# Antibody binding to a bacterial DUF4351 protein

The binder covers a surface made of two neighbouring helices and the proline-rich loop that joins them, with a further patch toward the target's C-terminus. The target is a bacterial DUF4351 domain-containing protein, and the binder is an antibody Fv. All structures and binding outcomes described here are computed, and none is measured.

Target sequence: MGEARGEARGRLTEARATLLRLGGKRFGPPPASVVATLEGIADLVRLEELTDRVLDAHSWGELVPDAAQPG

Starting binder: VH: QVQLVQSGAEVKKPGASVKVSCRASGYSLDFSTFSWVRQAPGQGLEWMGWIMLQPGMSDYSQKLQGRVTMTTDTSTNTVYMELRTLQSDDTAVYYCARDVSSPSKEKKGREDIVWGQGTTVTVSS VL: DVVMTQSPLSLPVTLGQPASISCRSSQSLDDPNGGSNLNWFQQGPGQSPRRLIYKASYRDSGVPDRFSGSGSGTDFTLKISRVEAEDVGVYYCMQSYTRLYTFGGGTKVEIK

A model of the two together, with the target as the first chain:
């Protein structure tokens, strides 16, 4: 129970870190609102889908549009 | 409330290195982004680069590429900026800055930025 | 690098009068998803800088509403509706559109 939960949290943290690293390389520093939005995503599949789209997006706002509001 | 406290003033000779620290107090924010900005006496602001506390990713202005290294210590919420091969025109006040989200209900969702107090680096022969 | 050009370089104002500062970028700062990646900073004498405006028109926390930002594309303006003594200092625009940011040269606001 504890090991499986710890592994699941570790995968989410690593997925967020990977997404932020790749997006940072393309778009520069993530806004605080983007960081907060990504920290609220607890779905590994969703984080991986966002990561897959980093090469297609042109900005943090395009990649994570909910965080870009009202911008 | 987040505060940024920087290390103290430094006097260096040309050719030396300087390493300035910037410690965030308050909440620990794993994916926080820090910027370094410097200002030579009587001059404007110059953006030096940025670093994310975790995963430690950084990028630097082209002017300083190769001479600057930014690092983190997530256990102490501290970021470092090291500038090597100092010259007299590196004399400046060095600031760290951090983006945060406002905690206020009336300003919820607004971005904010917190600055360190600045660190004076004097390079003289 | 994106070049940021501010005008005027020096702006003497009378207390209570409005002030307007211009910033022009060498390329568009508009985000494909809307808004512009243009920031305004204020630095009082002997003080750390403080951000006033982000995304061209949104005020940072605690910034008085006499400060307003506007513009898009390559042309941006910071306005102070009624200048107060505490507004003395140097104002900088900064683009955050590219991954490597750049500041404008600054505009010194003084009470005449």
């Amino acid at each position: 129970m504890g090991e499986a939960r710890g592994e699941a949290r570790g995968r989410l943290t690593e997925a967020r870190a990977t997404l932020l690293r790749l997006g940072g390389k393309r778009f520069g520093p993530p806004p605080a609102s983007v960081v907060a939005t990504l920290e609220g995503i607890a779905d590994l599949v969703r984080l991986e889908e966002l990561t897959d789209r980093v090469l297609d997006a042109h900005s943090w706002g395009e990649l994570v549009p909910d965080a870009a509001q009202p911008g | 409330q987040v505060q940024l406290v920087q290390s103290g003033a430094e006097v260096k000779k040309p050719g030396a290195s300087v390493k300035v620290s910037c410690r965030a107090s308050g909440y620990s924010l794993d994916f926080s982004t820090f910027s370094w900005v410097r200002q030579a006496p009587g001059q404007g602001l110059e953006w030096m680069g940025w670093i994310m506390l975790q995963p430690g990713m950084s990028d630097y202005s082209q002017k300083l590429q190769g001479r600057v290294t930014m690092t983190t210590d997530t256990s102490t919420n501290t970021v470092y900026m090291e500038l090597r091969t100092l010259q007299s025109d590196d004399t400046a006040v060095y600031y760290c800055a951090r983006d945060v989200s406002s905690p206020s209900k009336e300003k919820k969702g607004r971005e904010d930025i917190v600055w360190g107090q600045g660190t004076t680096v004097t390079v003289s022969s | 690098d994106v070049v940021m050009t501010q005008s005027p370089l020096s702006l003497p104002v009378t207390l209570g009068q409005p002030a307007s500062i211009s910033c022009r970028s060498s390329q568009s700062l508009d985000d494909p998803n809307g808004g512009s990646n243009l920031n305004w900073f204020q630095q009082g004498p002997g003080q750390s800088p403080r951000r006033l405006i982000y995304k061209a028109s949104y005020r940072d926390s605690g910034v008085p509403d006499r400060f307003s930002g506007s513009g898009s594309g390559t042309d941006f303006t910071l306005k102070i509706s009624r200048v107060e003594a505490e507004d003395v200092g140097v104002y900088y625009c900064m683009q955050s559109y590219t991954r490597l940011y750049t500041f404008g040269g600054g505009t010194k606001v003084e009470i005449k």

Binder residues carry the prefix H: for the heavy chain or L: for the light chain, and target residues have no prefix. Numbering runs sequentially along each chain and follows no antibody scheme.

In the starting model, H:F31 lies against R16, A17 and L20 on the first helix and E39 on the second. H:W50, H:M52, L:R99 and L:Y101 gather around the connecting loop, while CDR-L1 and CDR-L2 reach the C-terminal patch. Each round makes one substitution in the template, meaning the best design so far, and is judged against it.

## CDR-H2 and CDR-H1 along the helices

Round 1 makes H:M57I in CDR-H2, which is predicted to improve binding. The methionine rests against K25 alone, whereas the isoleucine also meets R21 and G24 on the same helix. Arginine and lysine have long hydrocarbon stems beneath their charged tips, and a branched, less flexible side chain plausibly settles well across them. H:I57 becomes part of the template.

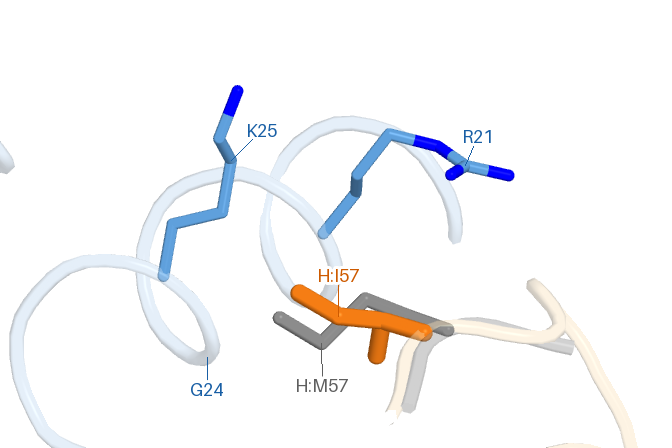
H:M57I beside R21, G24 and K25, with the old side chain in gray, the new one in orange and target residues in blue. These views use one predicted model apiece and draw its polar contacts as dashes; the description keeps to bonds found in a majority of the models.

In round 2, H:F31I in CDR-H1 is predicted to impair binding. In the current template the phenylalanine touches T13, R16, A17, L20 and E39. Isoleucine keeps R16, L20 and E39 and adds V35, but gives up T13 and A17. Elsewhere, H:T33 gains contact with P29, while H:I57 leaves G24 and K25 and H:E111 loses its hydrogen bond to the S33 backbone. The cost may therefore be spread over several sites, and H:F31 stays.

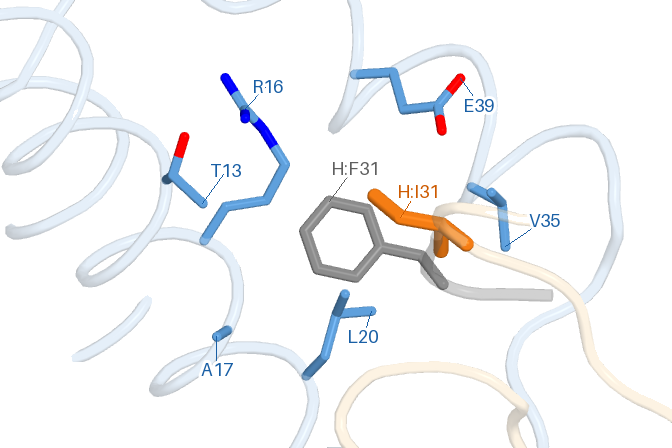
H:F31I with target residues T13, R16, A17, L20, V35 and E39.

Round 3 tries H:F31V, and this too is predicted to impair binding. Valine reaches only V35 and E39, so the position loses its hold on the first helix. A new contact between H:P55 and L20 does not make up the difference. Valine appears too short to span the helices as the ring does.

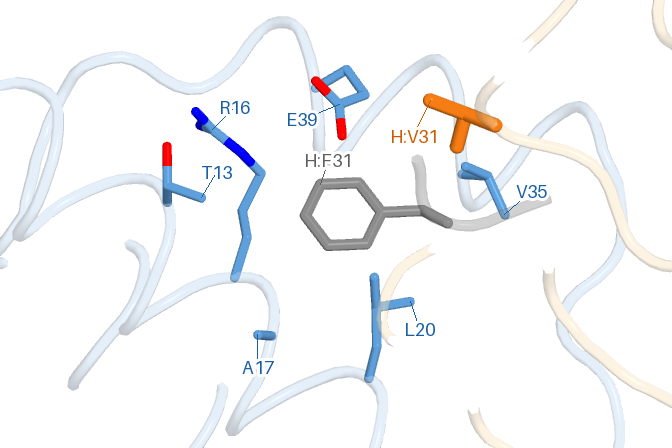
H:F31V among target residues T13, R16, A17, L20, V35 and E39.

H:F31L, in round 4, is predicted to impair binding as well. Leucine meets L20, V35 and E39 but misses T13, R16 and A17, and H:I57 again comes away from G24 and K25. Hydrophobic character alone seems insufficient here, and the reach and flat face of the ring probably matter. The template keeps its phenylalanine.

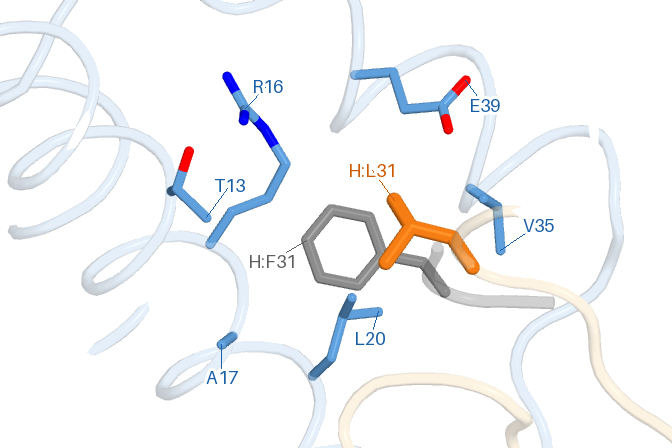
H:F31L shown against T13, R16, A17, L20, V35 and E39 of the target.

Round 5 moves along CDR-H1 to H:T33I, which is predicted to impair binding. Threonine only grazes P29 and P30. Isoleucine sits more firmly against P30, and H:K108 gains a backbone-to-backbone hydrogen bond with G71. However, H:F31 parts from R16, H:P55 from R21 and H:I57 from G24. The added bulk may buy contact with the loop at the expense of the fit along the first helix, and the substitution is dropped.

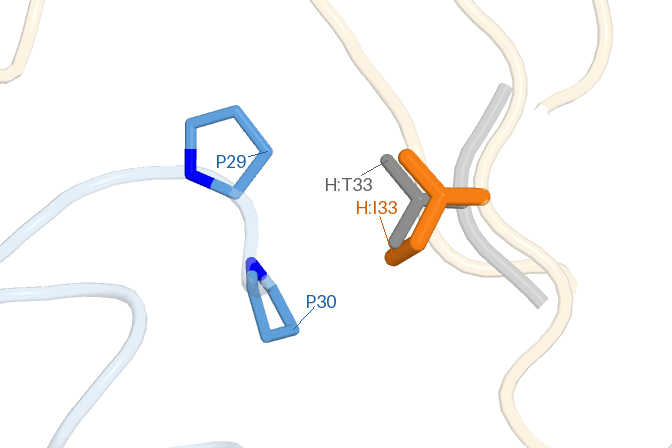
H:T33I next to target prolines P29 and P30.

## The light chain at the connecting loop and C-terminal patch

In round 6, L:R99S in CDR-L3 is predicted to impair binding. The arginine lies along R26 and G28, where the first helix ends, while serine merely brushes the stretch from R26 to P29. The heavy chain's contacts also shift: H:F31 exchanges R16 and A17 for V35, H:I57 loses G24, and H:T33 settles against P29 and P30. A long side chain here may help to seat the whole Fv. L:R99 is retained.

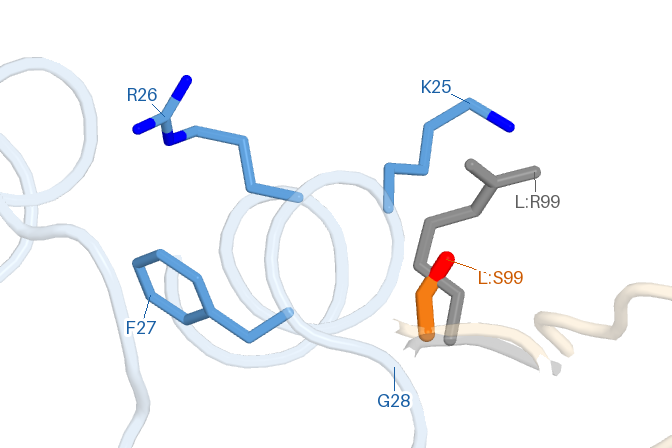
L:R99S with target residues K25, R26, F27 and G28.

Round 7 makes L:Y58G in CDR-L2 and leaves predicted binding about the same. The tyrosine leans on P70, and glycine has no lasting contact with the target. The hydrogen bond from H:E111 to the S33 backbone also disappears. Aromatic rings often pair well with proline, but P70 is almost at the end of the chain, where mobility could make such a contact worth little. The template is unchanged.

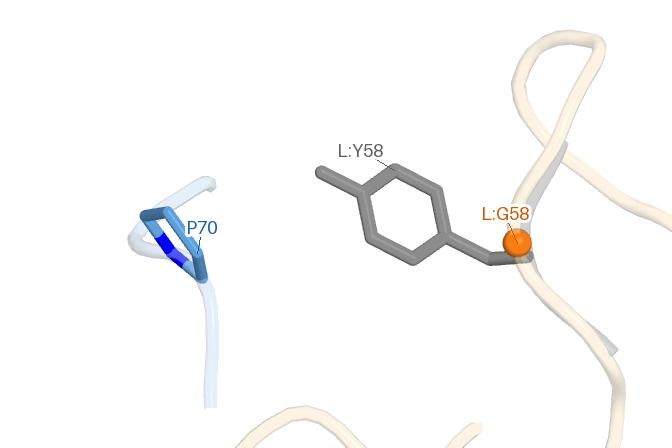
L:Y58G beside target residue P70.

With L:D31T in CDR-L1, round 8 likewise has little effect on predicted binding. The aspartate forms a hydrogen bond with S59, and threonine makes no steady contact in its place. An exposed hydrogen bond often brings little net gain because water can satisfy both partners, which may be the case here. L:D31 remains in the template.

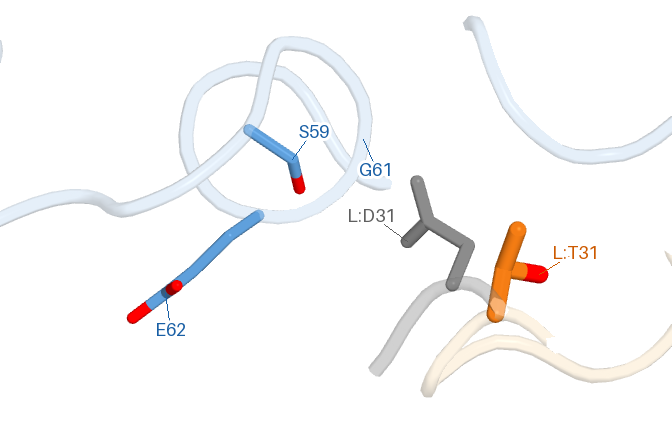
L:D31T near target residues S59, G61 and E62.

## The CDR3 loops and the site between the helices

Round 9 introduces H:S101L in CDR-H3, which is predicted to improve binding. Serine only skims A32, S33 and A36 at the start of the second helix, whereas leucine fits closely against A32 and S33. These small target side chains leave the helix surface accessible, and a larger nonpolar group can probably cover it without crowding. H:L101 joins H:I57 in the template.

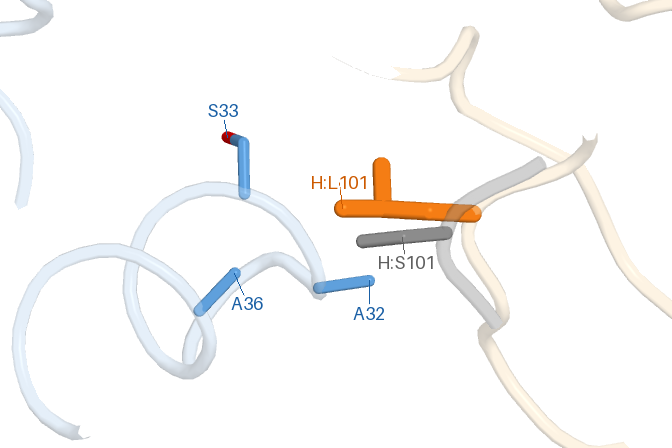
H:S101L with target residues A32, S33 and A36.

In round 10, H:F31R is predicted to impair binding. In the updated template the phenylalanine contacts R16, A17, L20 and E39. Arginine stays against L20 and E39 and forms a salt bridge with the latter, while L:P32 picks up E62. Contact with R16 and A17 is lost, however. The charge pair apparently cannot replace the ring's coverage of the first helix, so H:F31 stays.

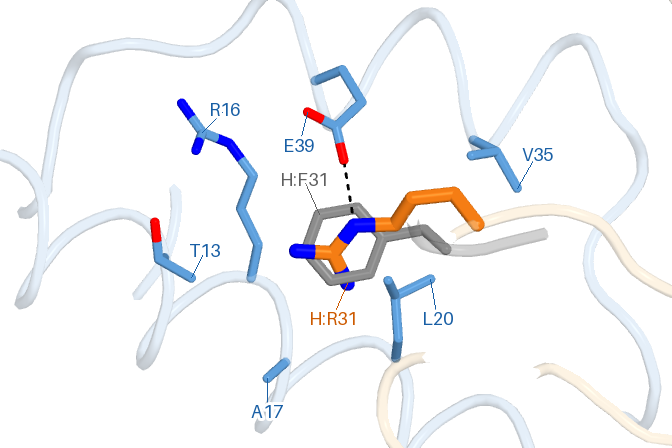
H:F31R among target residues T13, R16, A17, L20, V35 and E39.

L:R99W, the substitution in round 11, is predicted to impair binding severely. The arginine now rests on F27, whereas tryptophan touches G28 instead, and H:E111 loses its bond to the S33 backbone. These changes do not explain so large an effect, especially as the same bond goes in round 7 at no evident cost. Taken with the serine result, the outcome suggests a need for arginine's flexible length or its charge. The template keeps L:R99.

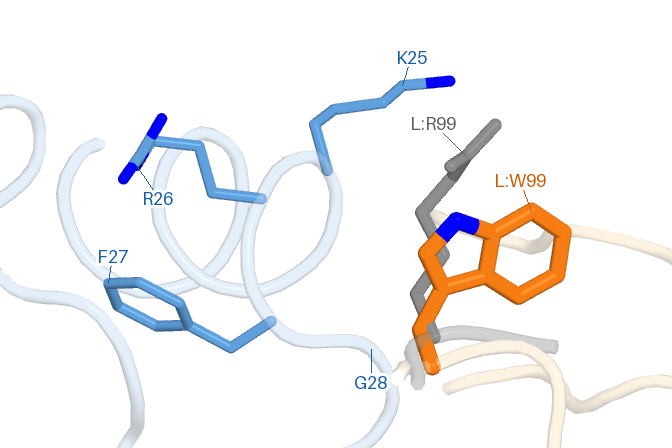
L:R99W beside K25, R26, F27 and G28 of the target.

Round 12 makes H:R110V in CDR-H3, and predicted binding is essentially unchanged. Neither residue holds a persistent contact with the target. That probably explains why removing a charge and shortening the side chain matter so little. The substitution is not carried forward.

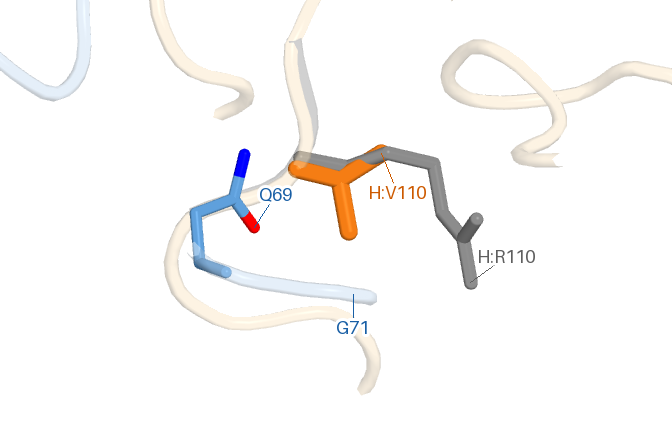
H:R110V with target residues Q69 and G71.

## The first helix and the prolines beyond it

In round 13, H:I57Y leaves predicted binding about level with the template. Both isoleucine and tyrosine lie against R21 and K25. The backbones of H:D30 and H:F31 gain hydrogen bonds to E39, but the negative charge of H:D30 comes close to that glutamate, and the H:P55 backbone loses a hydrogen bond to R21. These effects may cancel. Both side chains reach R21, which the original methionine does not, so that contact may matter more than exact shape. H:I57 stays.

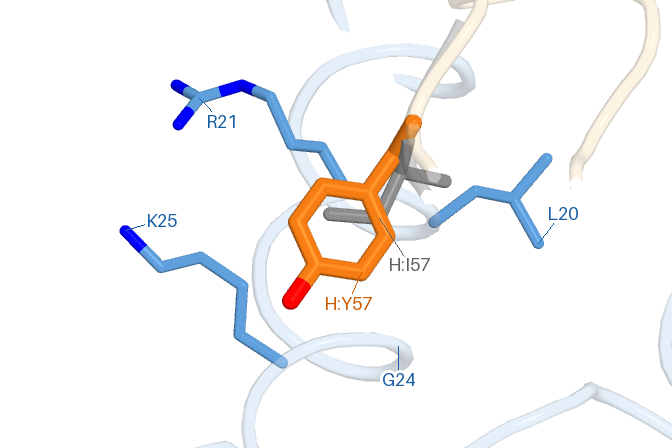
H:I57Y alongside target residues L20, R21, G24 and K25.

Round 14 places L:Y101P in CDR-L3, which is predicted to impair binding. The tyrosine sits against P29, and proline keeps no stable contact with the target. H:W50 also loses its contact with P30. The two aromatic residues seem to hold the target's prolines together, although a new proline could also distort the binder's own loop. L:Y101 is kept.

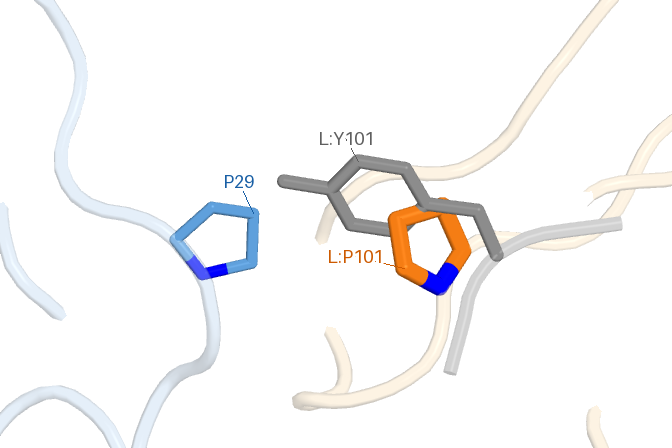
L:Y101P next to target residue P29.

In round 15, H:F31N is predicted to impair binding. Asparagine touches V35 and E39 and forms a hydrogen bond with E39, but it no longer meets R16, A17 or L20. As with arginine, a polar interaction on the second helix seems a poor exchange for nonpolar contact on the first. The template stands.

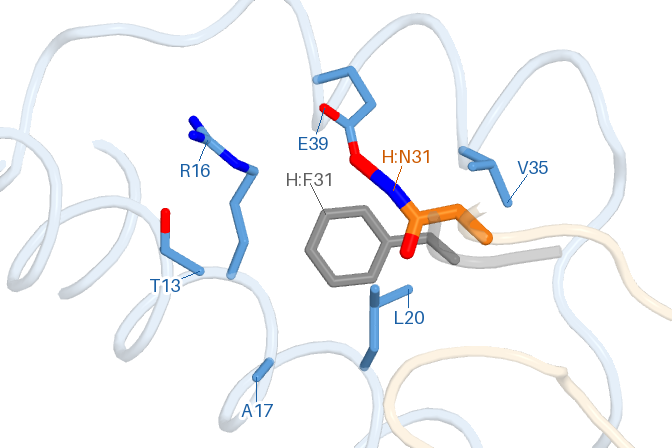
H:F31N with T13, R16, A17, L20, V35 and E39 of the target.

Round 16 tries H:F31Q, which is also predicted to impair binding. Glutamine retains only L20, losing R16, A17 and E39. Every replacement tried at this position, whether nonpolar, polar or charged, gives up A17. This suggests that the ring's value lies in reaching that part of the first helix while still touching the second. H:F31 remains.

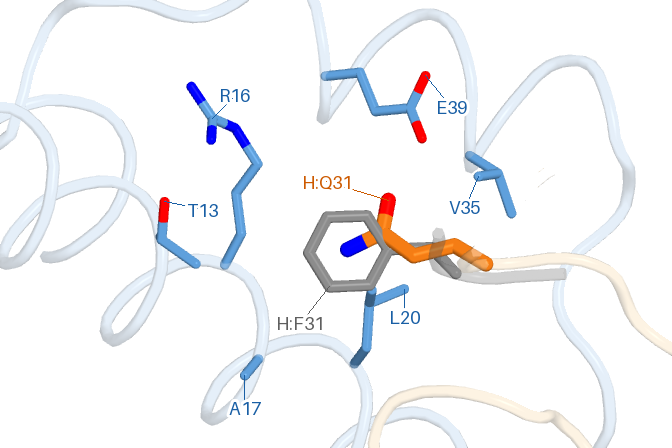
H:F31Q shown with target residues T13, R16, A17, L20, V35 and E39.

Round 17 makes H:Q54Y in CDR-H2, which is predicted to improve binding. Glutamine has only a glancing contact with T13. Tyrosine lies against A17 and forms a hydrogen bond with E14, though the H:P55 backbone loses its bond to R21. Tyrosine probably suits this site because its ring can cover the small alanine while its hydroxyl reaches the nearby carboxylate. H:Y54 enters the template.

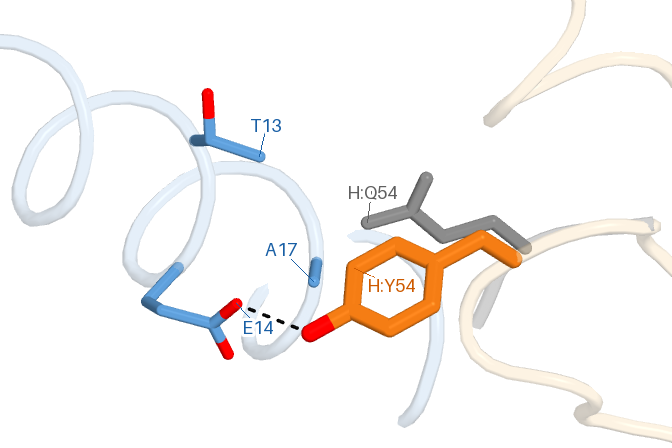
H:Q54Y beside target residues T13, E14 and A17.

## The whole interface

The best design overall carries H:Q54Y, H:M57I and H:S101L, with the light chain unchanged. Together these substitutions are predicted to improve binding greatly over the starting design, and the interface is modelled with confidence.

Final binder: VH: QVQLVQSGAEVKKPGASVKVSCRASGYSLDFSTFSWVRQAPGQGLEWMGWIMLYPGISDYSQKLQGRVTMTTDTSTNTVYMELRTLQSDDTAVYYCARDVLSPSKEKKGREDIVWGQGTTVTVSS VL: DVVMTQSPLSLPVTLGQPASISCRSSQSLDDPNGGSNLNWFQQGPGQSPRRLIYKASYRDSGVPDRFSGSGSGTDFTLKISRVEAEDVGVYYCMQSYTRLYTFGGGTKVEIK

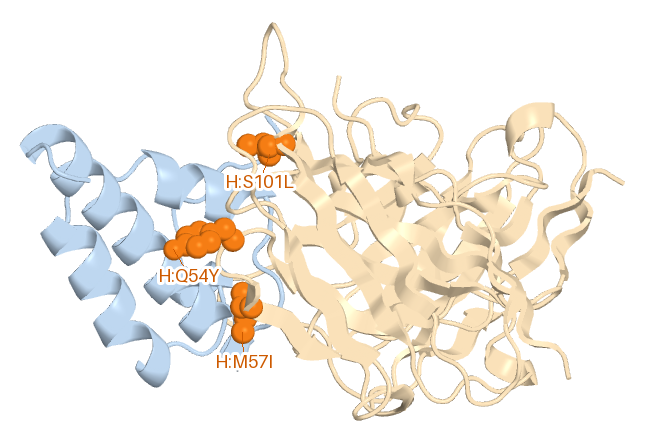
The final complex, with the target in pale blue, the binder in pale orange and the side chains that differ from the start as orange spheres.

The predictions favor broad side-chain coverage of the two helices. That means phenylalanine at H:31 to span them, tyrosine at H:54 for E14 and A17, and leucine at H:101 over A32 and S33. At H:57 they favor a residue that lies across R21 and K25, with isoleucine and tyrosine doing about equally well.

At the connecting loop, they favor tyrosine at L:101 against P29 and arginine at L:99, although that arginine is not among the firm contacts of the final model and its role is uncertain. H:W50 and H:M52 also cover this loop, but neither is varied, so their importance is inferred from contacts alone. L:D31, L:Y58 and H:R110 each tolerate the one substitution tried.

The predictions argue against aliphatic or polar replacements for H:F31, even those that bond to E39, and against isoleucine at H:33, proline at L:101, and serine or especially tryptophan at L:99. They favor filling out lightly engaged positions in CDR-H2 and CDR-H3, provided that H:F31 keeps its place on the first helix.